The starting design is a nanobody against elongation factor 1-beta from a Candidatus Bathyarchaeota archaeon. Structures and outcomes here are all computed, with effects on binding inferred from models of the complex rather than measured.

Target sequence, possibly one domain of the protein: MKERLVMVQLKIFPENNEVNLEKLKRDITSVLPQTMNIKKIVEEDLAYGYKVLKAFITMPEETEGGTTKLEEIISSVSGVTQVDVELVWRYEF

Starting nanobody: QVQLVESGGGLVQAGGSLRLSCAASGSIFSYLVVGWYRQAPGKQRELVAAIADTPFEEYADSVKGRFTLSRDNAKNTVYLQMNSLKPEDTAVYYCNVRDRGDYWGQGTQVTVSS

In silico complex, binder last:
């Protein structure tokens, strides 16, 4: 039976404008369980010199705790101060 | 209320190209995902391409490299460029918009002859 997935779109707020964003992307990638897959991460300018990450991550629709699980995992990464889920949709590819 | 109108379908020989349009009409809407689905006779409807906020787009493996999504926000229109068409691409193509609700167009027939 094929596992049903969702795409989660989220913003990831670095602690400050001195956080190394390339390292942050690598750290986020390394902490995700195998069931959560990054499809894309881009940088988005929010204010002078301060950038946020916009991430597109798939996970099983039936993940225990839903998106809260994903938020907790990413929030545990050093240099992350806030994680906001913007959108969740069924990933039916 | 949003109304979706697909157009651009037709009959084409294998190897040919078609460009499908999905135009939204009515009040300006905020949409979060636009998808193109297709359904061939006797088969389940399948998602072939999706765009969700512009830098994310994705394609079914069967159409990668041949189909390209684009969006014209000024016209509230999403396009599906279909190149190198194959007979197995024959289907009714539907656009789908998800925001507060789940909105579908009526479909446009694409027939690819060998």
């Amino acid at each position: 039976m094929k596992e049903r997935l969702v795409m989660v779109q989220l913003k990831i707020f670095p602690e400050n404008n001195e956080v190394n964003l390339e390292k942050l992307k690598r750290d986020i990638t390394s902490v995700l369980p195998q069931t959560m897959n990054i499809k894309k991460i881009v940088e988005e300018d929010l204010a002078y010199g301060y950038k946020v990450l916009k991430a597109f991550i798939t996970m099983p629709e039936e993940t225990e705790g839903g998106t809260t699980k994903l938020e907790e995992i990413i929030s545990s990464v050093s240099g992350v101060t806030q994680v906001d889920v913007e959108l969740v949709w069924r990933y039916e590819f | 209320q949003v109304q979706l109108v697909e157009s651009g379908g037709g009959l084409v020989q294998a190897g040919g190209s078609l460009r499908l349009s999905c135009a939204a009409s009515g009040s300006i809407f905020s949409y979060l995902v636009v998808g193109w689905y297709r359904q061939a006779p006797g088969k389940q409807r399948e998602l072939v391409a999706a765009i969700a906020d512009t830098p994310f787009e994705e394609y079914a493996d069967s159409v990668k490299g041949r189909f390209t999504l684009s969006r014209d926000n000024a016209k509230n229109t999403v396009y599906l460029q279909m190149n190198s068409l194959k007979p197995e691409d024959t289907a009714v193509y539907y656009c789908n918009v998800r925001d507060r609700g789940d909105y579908w167009g009526q479909g446009t027939q694409v027939t690819v002859s060998s």

Residues are numbered sequentially along each chain, without an antibody numbering scheme. The nanobody sits against the target's strands and C-terminal tail. In CDR2, Asp53 forms a salt bridge with target Lys54, Pro55 makes a backbone hydrogen bond to target Lys40, and binder Phe56 lies against target Met7, Lys40, Phe56 and Trp89. Binder Ala50 touches target Phe93, while Glu58 reaches target Lys39, Tyr91 and Phe93.

Val33 in CDR1 rests on target Leu87 and Trp89. Framework residues Tyr37 and Leu47, along with Arg98 in CDR3, gather around target Glu92.

## Step 1: Asp53 to Gln, Pro55 to Gln, Glu58 to Phe

Together, these three CDR2 substitutions are predicted to be strongly deleterious. They remove the acids that pair with target Lys54 and Lys39, as well as a proline that may shape the loop. The variant cannot be placed reliably on the target, and this step cannot apportion the blame. The starting sequence remains the working design.

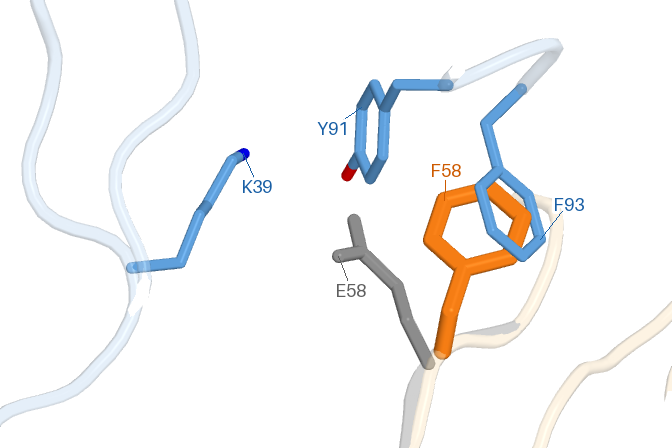
Glu58 to Phe near target Lys39, Tyr91 and Phe93, overlaid on the earlier pose, with the old side chain gray, the new one orange and target residues blue. These views use one predicted model apiece and draw its polar contacts as dashes; the text follows the consensus of the predictions, so the two can differ.

## Step 2: Glu58 to Leu

With Glu58 to Leu alone, computed binding drops sharply. The glutamate forms a salt bridge with target Lys39, hydrogen-bonds to Tyr91 and lies against Tyr91 and Phe93. Leucine could offer nonpolar contact but neither polar bond, which may be why no dependable pose emerges. Glu58 stays.

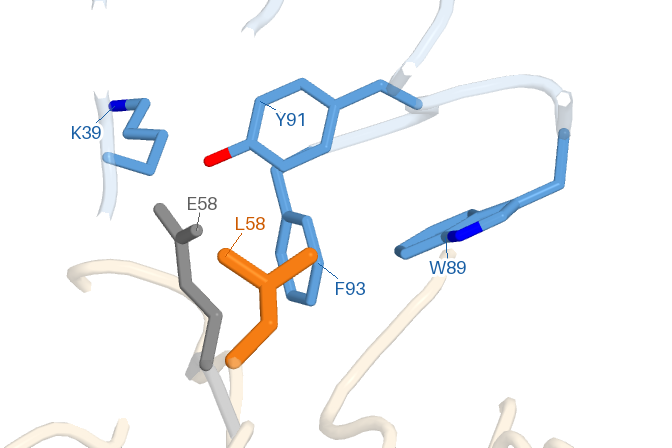
Glu58 to Leu, overlaid on the earlier pose, with target Lys39, Trp89, Tyr91 and Phe93.

## Step 3: Pro55 to Tyr, Phe56 to Leu, Glu58 to Trp

This CDR2 combination is predicted to bind far worse. It alters the residue bonded to target Lys40, shrinks the neighboring aromatic side chain and replaces the acid facing target Lys39. The model settles on no clear arrangement. Losing Glu58 could be enough, given step 2, although the effects are not separated. All three are discarded.

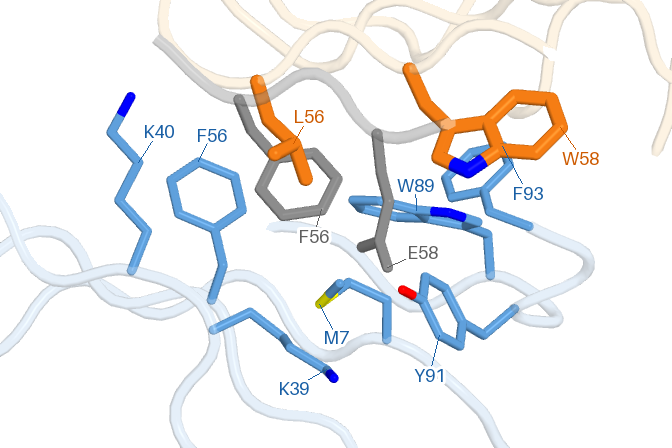
Binder Phe56 to Leu and Glu58 to Trp, with target residues including Lys39, Lys40, Phe56 and Tyr91.

## Step 4: Tyr59 to Trp

Changing Tyr59 to Trp is predicted to be highly deleterious. This CDR2 tyrosine only grazes target Phe93, yet the variant has no trustworthy pose. So little contact does not explain the loss; the larger ring may disturb the nanobody's own structure beside Glu58. Tyr59 is retained.

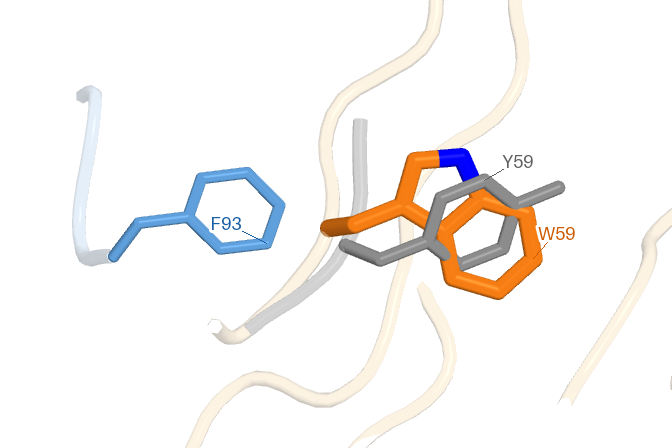
Tyr59 to Trp near target Phe93, overlaid on the earlier pose.

## Step 5: Arg98 to Phe

Computed binding goes up with Arg98 to Phe in CDR3. The arginine's salt bridge to target Glu92 gives way to a ring resting against target Val88, Trp89 and Arg90. Covering this partly nonpolar surface is plausibly worth more than an ion pair that competes with water. Phe98 enters the working design.

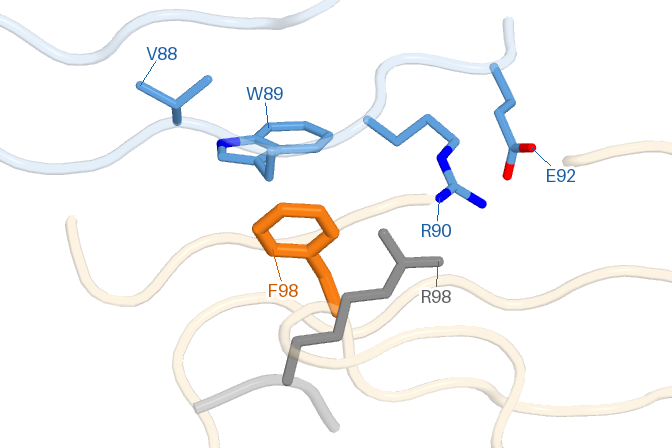
Arg98 to Phe, with target Val88, Trp89, Arg90 and Glu92.

## Step 6: Phe56 to Val

The binder's Phe56 to Val variant is predicted to bind worse. In the working design, this CDR2 ring touches target Met7, Phe56 and Trp89, whereas valine reaches only target Phe56. The short side chain probably leaves too much of the hydrophobic patch uncovered. Binder Glu58 also loses its salt bridge to target Lys39. The substitution is dropped.

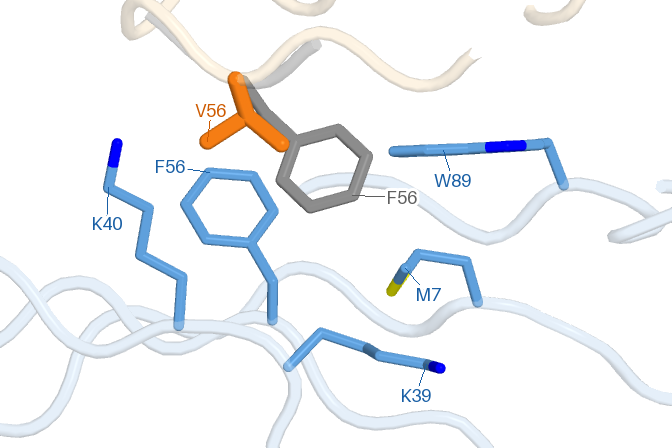
Binder Phe56 to Val, with target Met7, Lys39, Lys40, Phe56 and Trp89.

## Step 7: Thr54 to Leu

Thr54 to Leu, also in CDR2, is predicted to be neutral. Threonine just brushes target Lys54 and Phe56, and leucine settles more fully against both. Binder Phe98 also picks up target Leu87. These added contacts bring no clear computed gain, so the working design keeps Thr54.

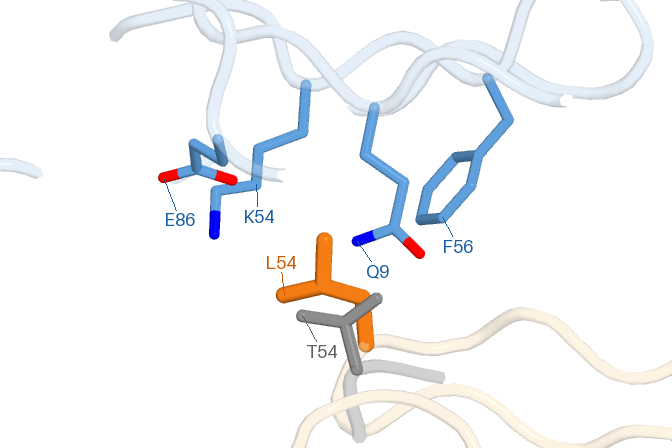
Binder Thr54 to Leu, with target Gln9, Lys54, Phe56 and Glu86.

## Step 8: Phe56 to Leu

Computed binding stays about level when the binder's Phe56 changes to Leu. Leucine gives up target Met7 and Trp89 but keeps target Phe56 and reaches Lys40, while binder Thr54 moves against target Phe56. Being longer than valine, it may fill enough space to compensate. The salt bridge from Glu58 to target Lys39 disappears here too, so that loss alone is unlikely to explain step 6. Leucine is not carried forward.

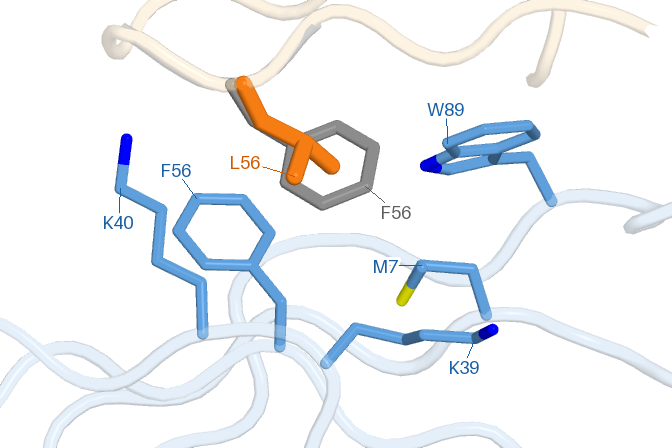
Binder Phe56 to Leu, with target Met7, Lys39, Lys40, Phe56 and Trp89.

## Step 9: Tyr59 to Lys

The nanobody with Tyr59 to Lys is predicted to bind much worse. As with tryptophan, the pose becomes uncertain, which the tyrosine's faint contact with target Phe93 cannot explain. Since a larger ring and a flexible, charged chain fare alike, tyrosine may have a structural role within the binder. It stays.

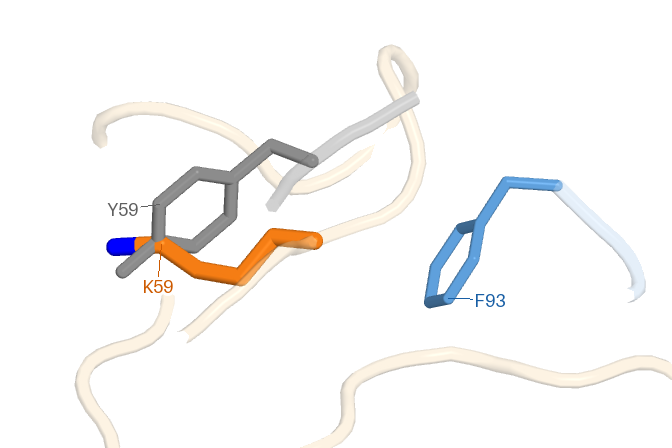
Tyr59 to Lys beside target Phe93.

## Step 10: Glu58 to Met

Glu58 to Met sends computed binding steeply down. Methionine roughly matches glutamate in length and flexibility, but lacks the carboxylate that engages target Lys39 and Tyr91. No reliable complex is found, suggesting that shape alone is insufficient. The working design is unchanged.

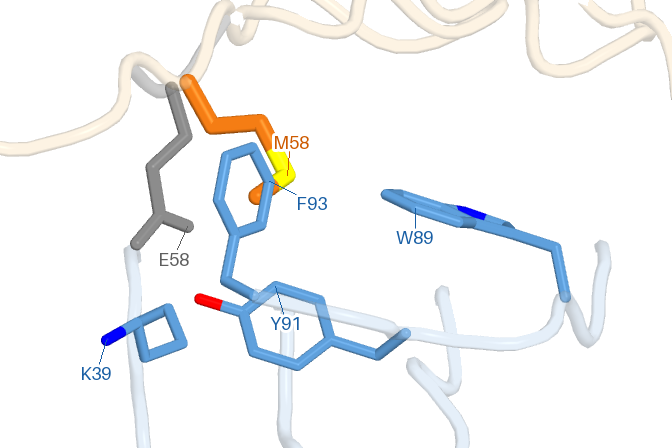
Glu58 to Met, overlaid on the earlier pose, with target Lys39, Trp89, Tyr91 and Phe93.

## Step 11: Glu58 to Phe

On its own, Glu58 to Phe is predicted to be severely deleterious. A ring might seem suited to target Tyr91 and Phe93, but it cannot reproduce glutamate's polar bonds, and the model finds no convincing placement. This substitution could therefore have been sufficient for the result in step 1. It is set aside.

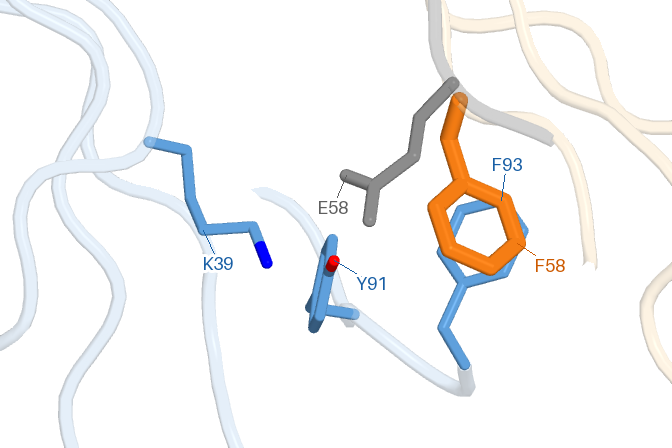
Glu58 to Phe, overlaid on the earlier pose, with target Lys39, Tyr91 and Phe93.

## Step 12: Glu58 to Leu

Now paired with Phe98, Glu58 to Leu is again predicted to bind far worse. The pose is unresolved, as in step 2, so the CDR3 ring evidently cannot make up for the missing bonds to target Lys39 and Tyr91. Glu58 remains.

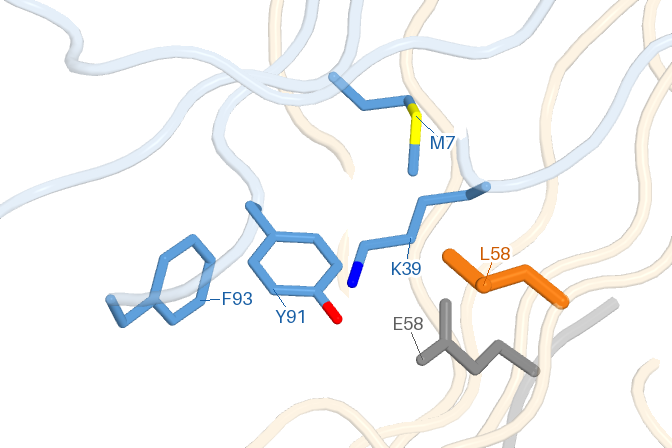
Glu58 to Leu, with target Met7, Lys39, Tyr91 and Phe93.

## Step 13: Leu32 to Tyr, Pro55 to Ile, Phe56 to Val

As a group, these substitutions are predicted to be beneficial. In CDR1, neither Leu32 nor Tyr32 holds a steady contact with the target. In CDR2, Ile55 trades proline's backbone hydrogen bond for side-chain contact with target Lys40, Val42 and Phe56. Val56 touches target Lys40 and Phe56, giving up Met7 and Trp89.

Elsewhere, binder Leu47 gains target Trp89, Ala52 gains target Phe56, and Asp53 hydrogen-bonds to target Gln9. Val56 alone lowers computed binding in step 6, so its new neighbors may compensate by repacking the loop, but no single substitution can take the credit. All three join the working design.

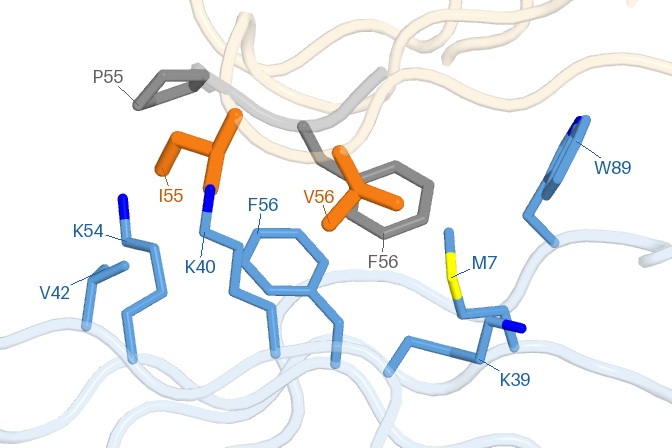
Binder Pro55 to Ile and Phe56 to Val, with target residues including Lys40, Val42, Phe56 and Trp89.

## Step 14: Tyr31 to Ile

Computed binding goes down with Tyr31 to Ile in CDR1. Neither side chain touches the target consistently. However, binder Leu47 loses target Trp89, and Asp53 loses both its hydrogen bond and its packing with target Gln9. The effect seems indirect, perhaps through the way the loops support each other. Tyr31 is kept.

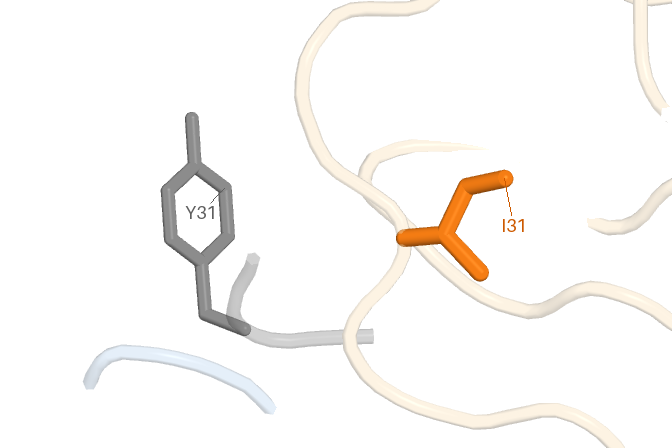
Tyr31 to Ile, with the old binder overlaid on the new pose and no target residue close enough to draw.

## Step 15: Asp53 to Phe

Asp53 to Phe in CDR2 is predicted to be deleterious. The aspartate bonds to target Gln9 and Lys54 and lies against target Phe56, though it also sits near the like-charged Glu86. Phenylalanine removes that repulsion but only skims Gln9, and binder Ala52 loses target Phe56.

Binder Ile55 gains a backbone hydrogen bond to target Lys40, and Glu58 packs against target Lys39, but these apparently do not repay the lost interactions. Asp53 stays in the working design.

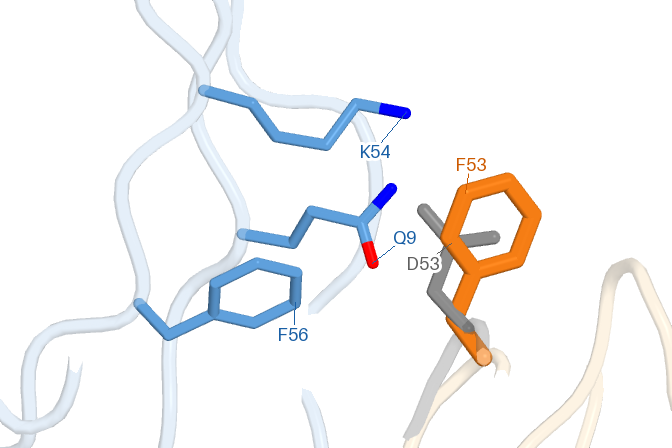
Asp53 to Phe, with target Gln9, Lys54 and Phe56.

## Step 16: Ala52 to Ile

With Ala52 to Ile in CDR2, the nanobody is predicted to bind far better. Alanine touches only target Phe56, while isoleucine spans both Phe56 and Trp89. Binder Ile55 also gains a backbone hydrogen bond to target Lys40. The branched side chain probably fills space between the two aromatic residues, a pair that binder Phe56 touched before it became valine. Ile52 is adopted.

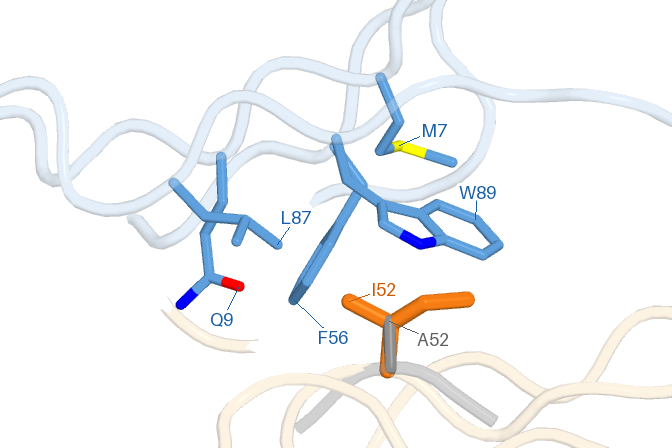
Ala52 to Ile, with target Met7, Gln9, Phe56, Leu87 and Trp89.

## The final design and what the target wants

The best design overall carries Leu32 to Tyr, Ala52 to Ile, Pro55 to Ile, Phe56 to Val and Arg98 to Phe. It is predicted to bind far better than the start, with a confidently modelled interface. In this model, Tyr32 now rests against target Gln9, Glu86 and Leu87.

Final nanobody: QVQLVESGGGLVQAGGSLRLSCAASGSIFSYYVVGWYRQAPGKQRELVAAIIDTIVEEYADSVKGRFTLSRDNAKNTVYLQMNSLKPEDTAVYYCNVFDRGDYWGQGTQVTVSS

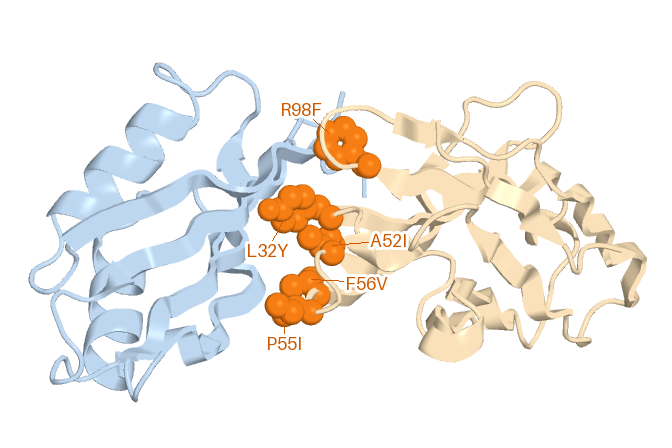
The whole final complex, with the target pale blue, the binder pale orange and the side chains that differ from the start as orange spheres.

The predictions favor hydrophobic coverage of target Phe56, Leu87 and Trp89. On the binder, that means a branched nonpolar side chain at position 52 and an aromatic ring at 98, alongside Val33, Leu47 and Ala50. Ile55 and Val56 cover target Lys40 and Phe56, though the support for them, as for Tyr32, comes only in combination.

Around this core, the predictions favor two binder acids: Asp53 facing target Gln9 and Lys54, and Glu58 facing target Lys39 and Tyr91. They argue against replacing either acid with a nonpolar residue, or shrinking position 56 to valine on its own. They also favor keeping binder Tyr31 and Tyr59, whose tested replacements lower computed binding even though these tyrosines have little or no contact with the target.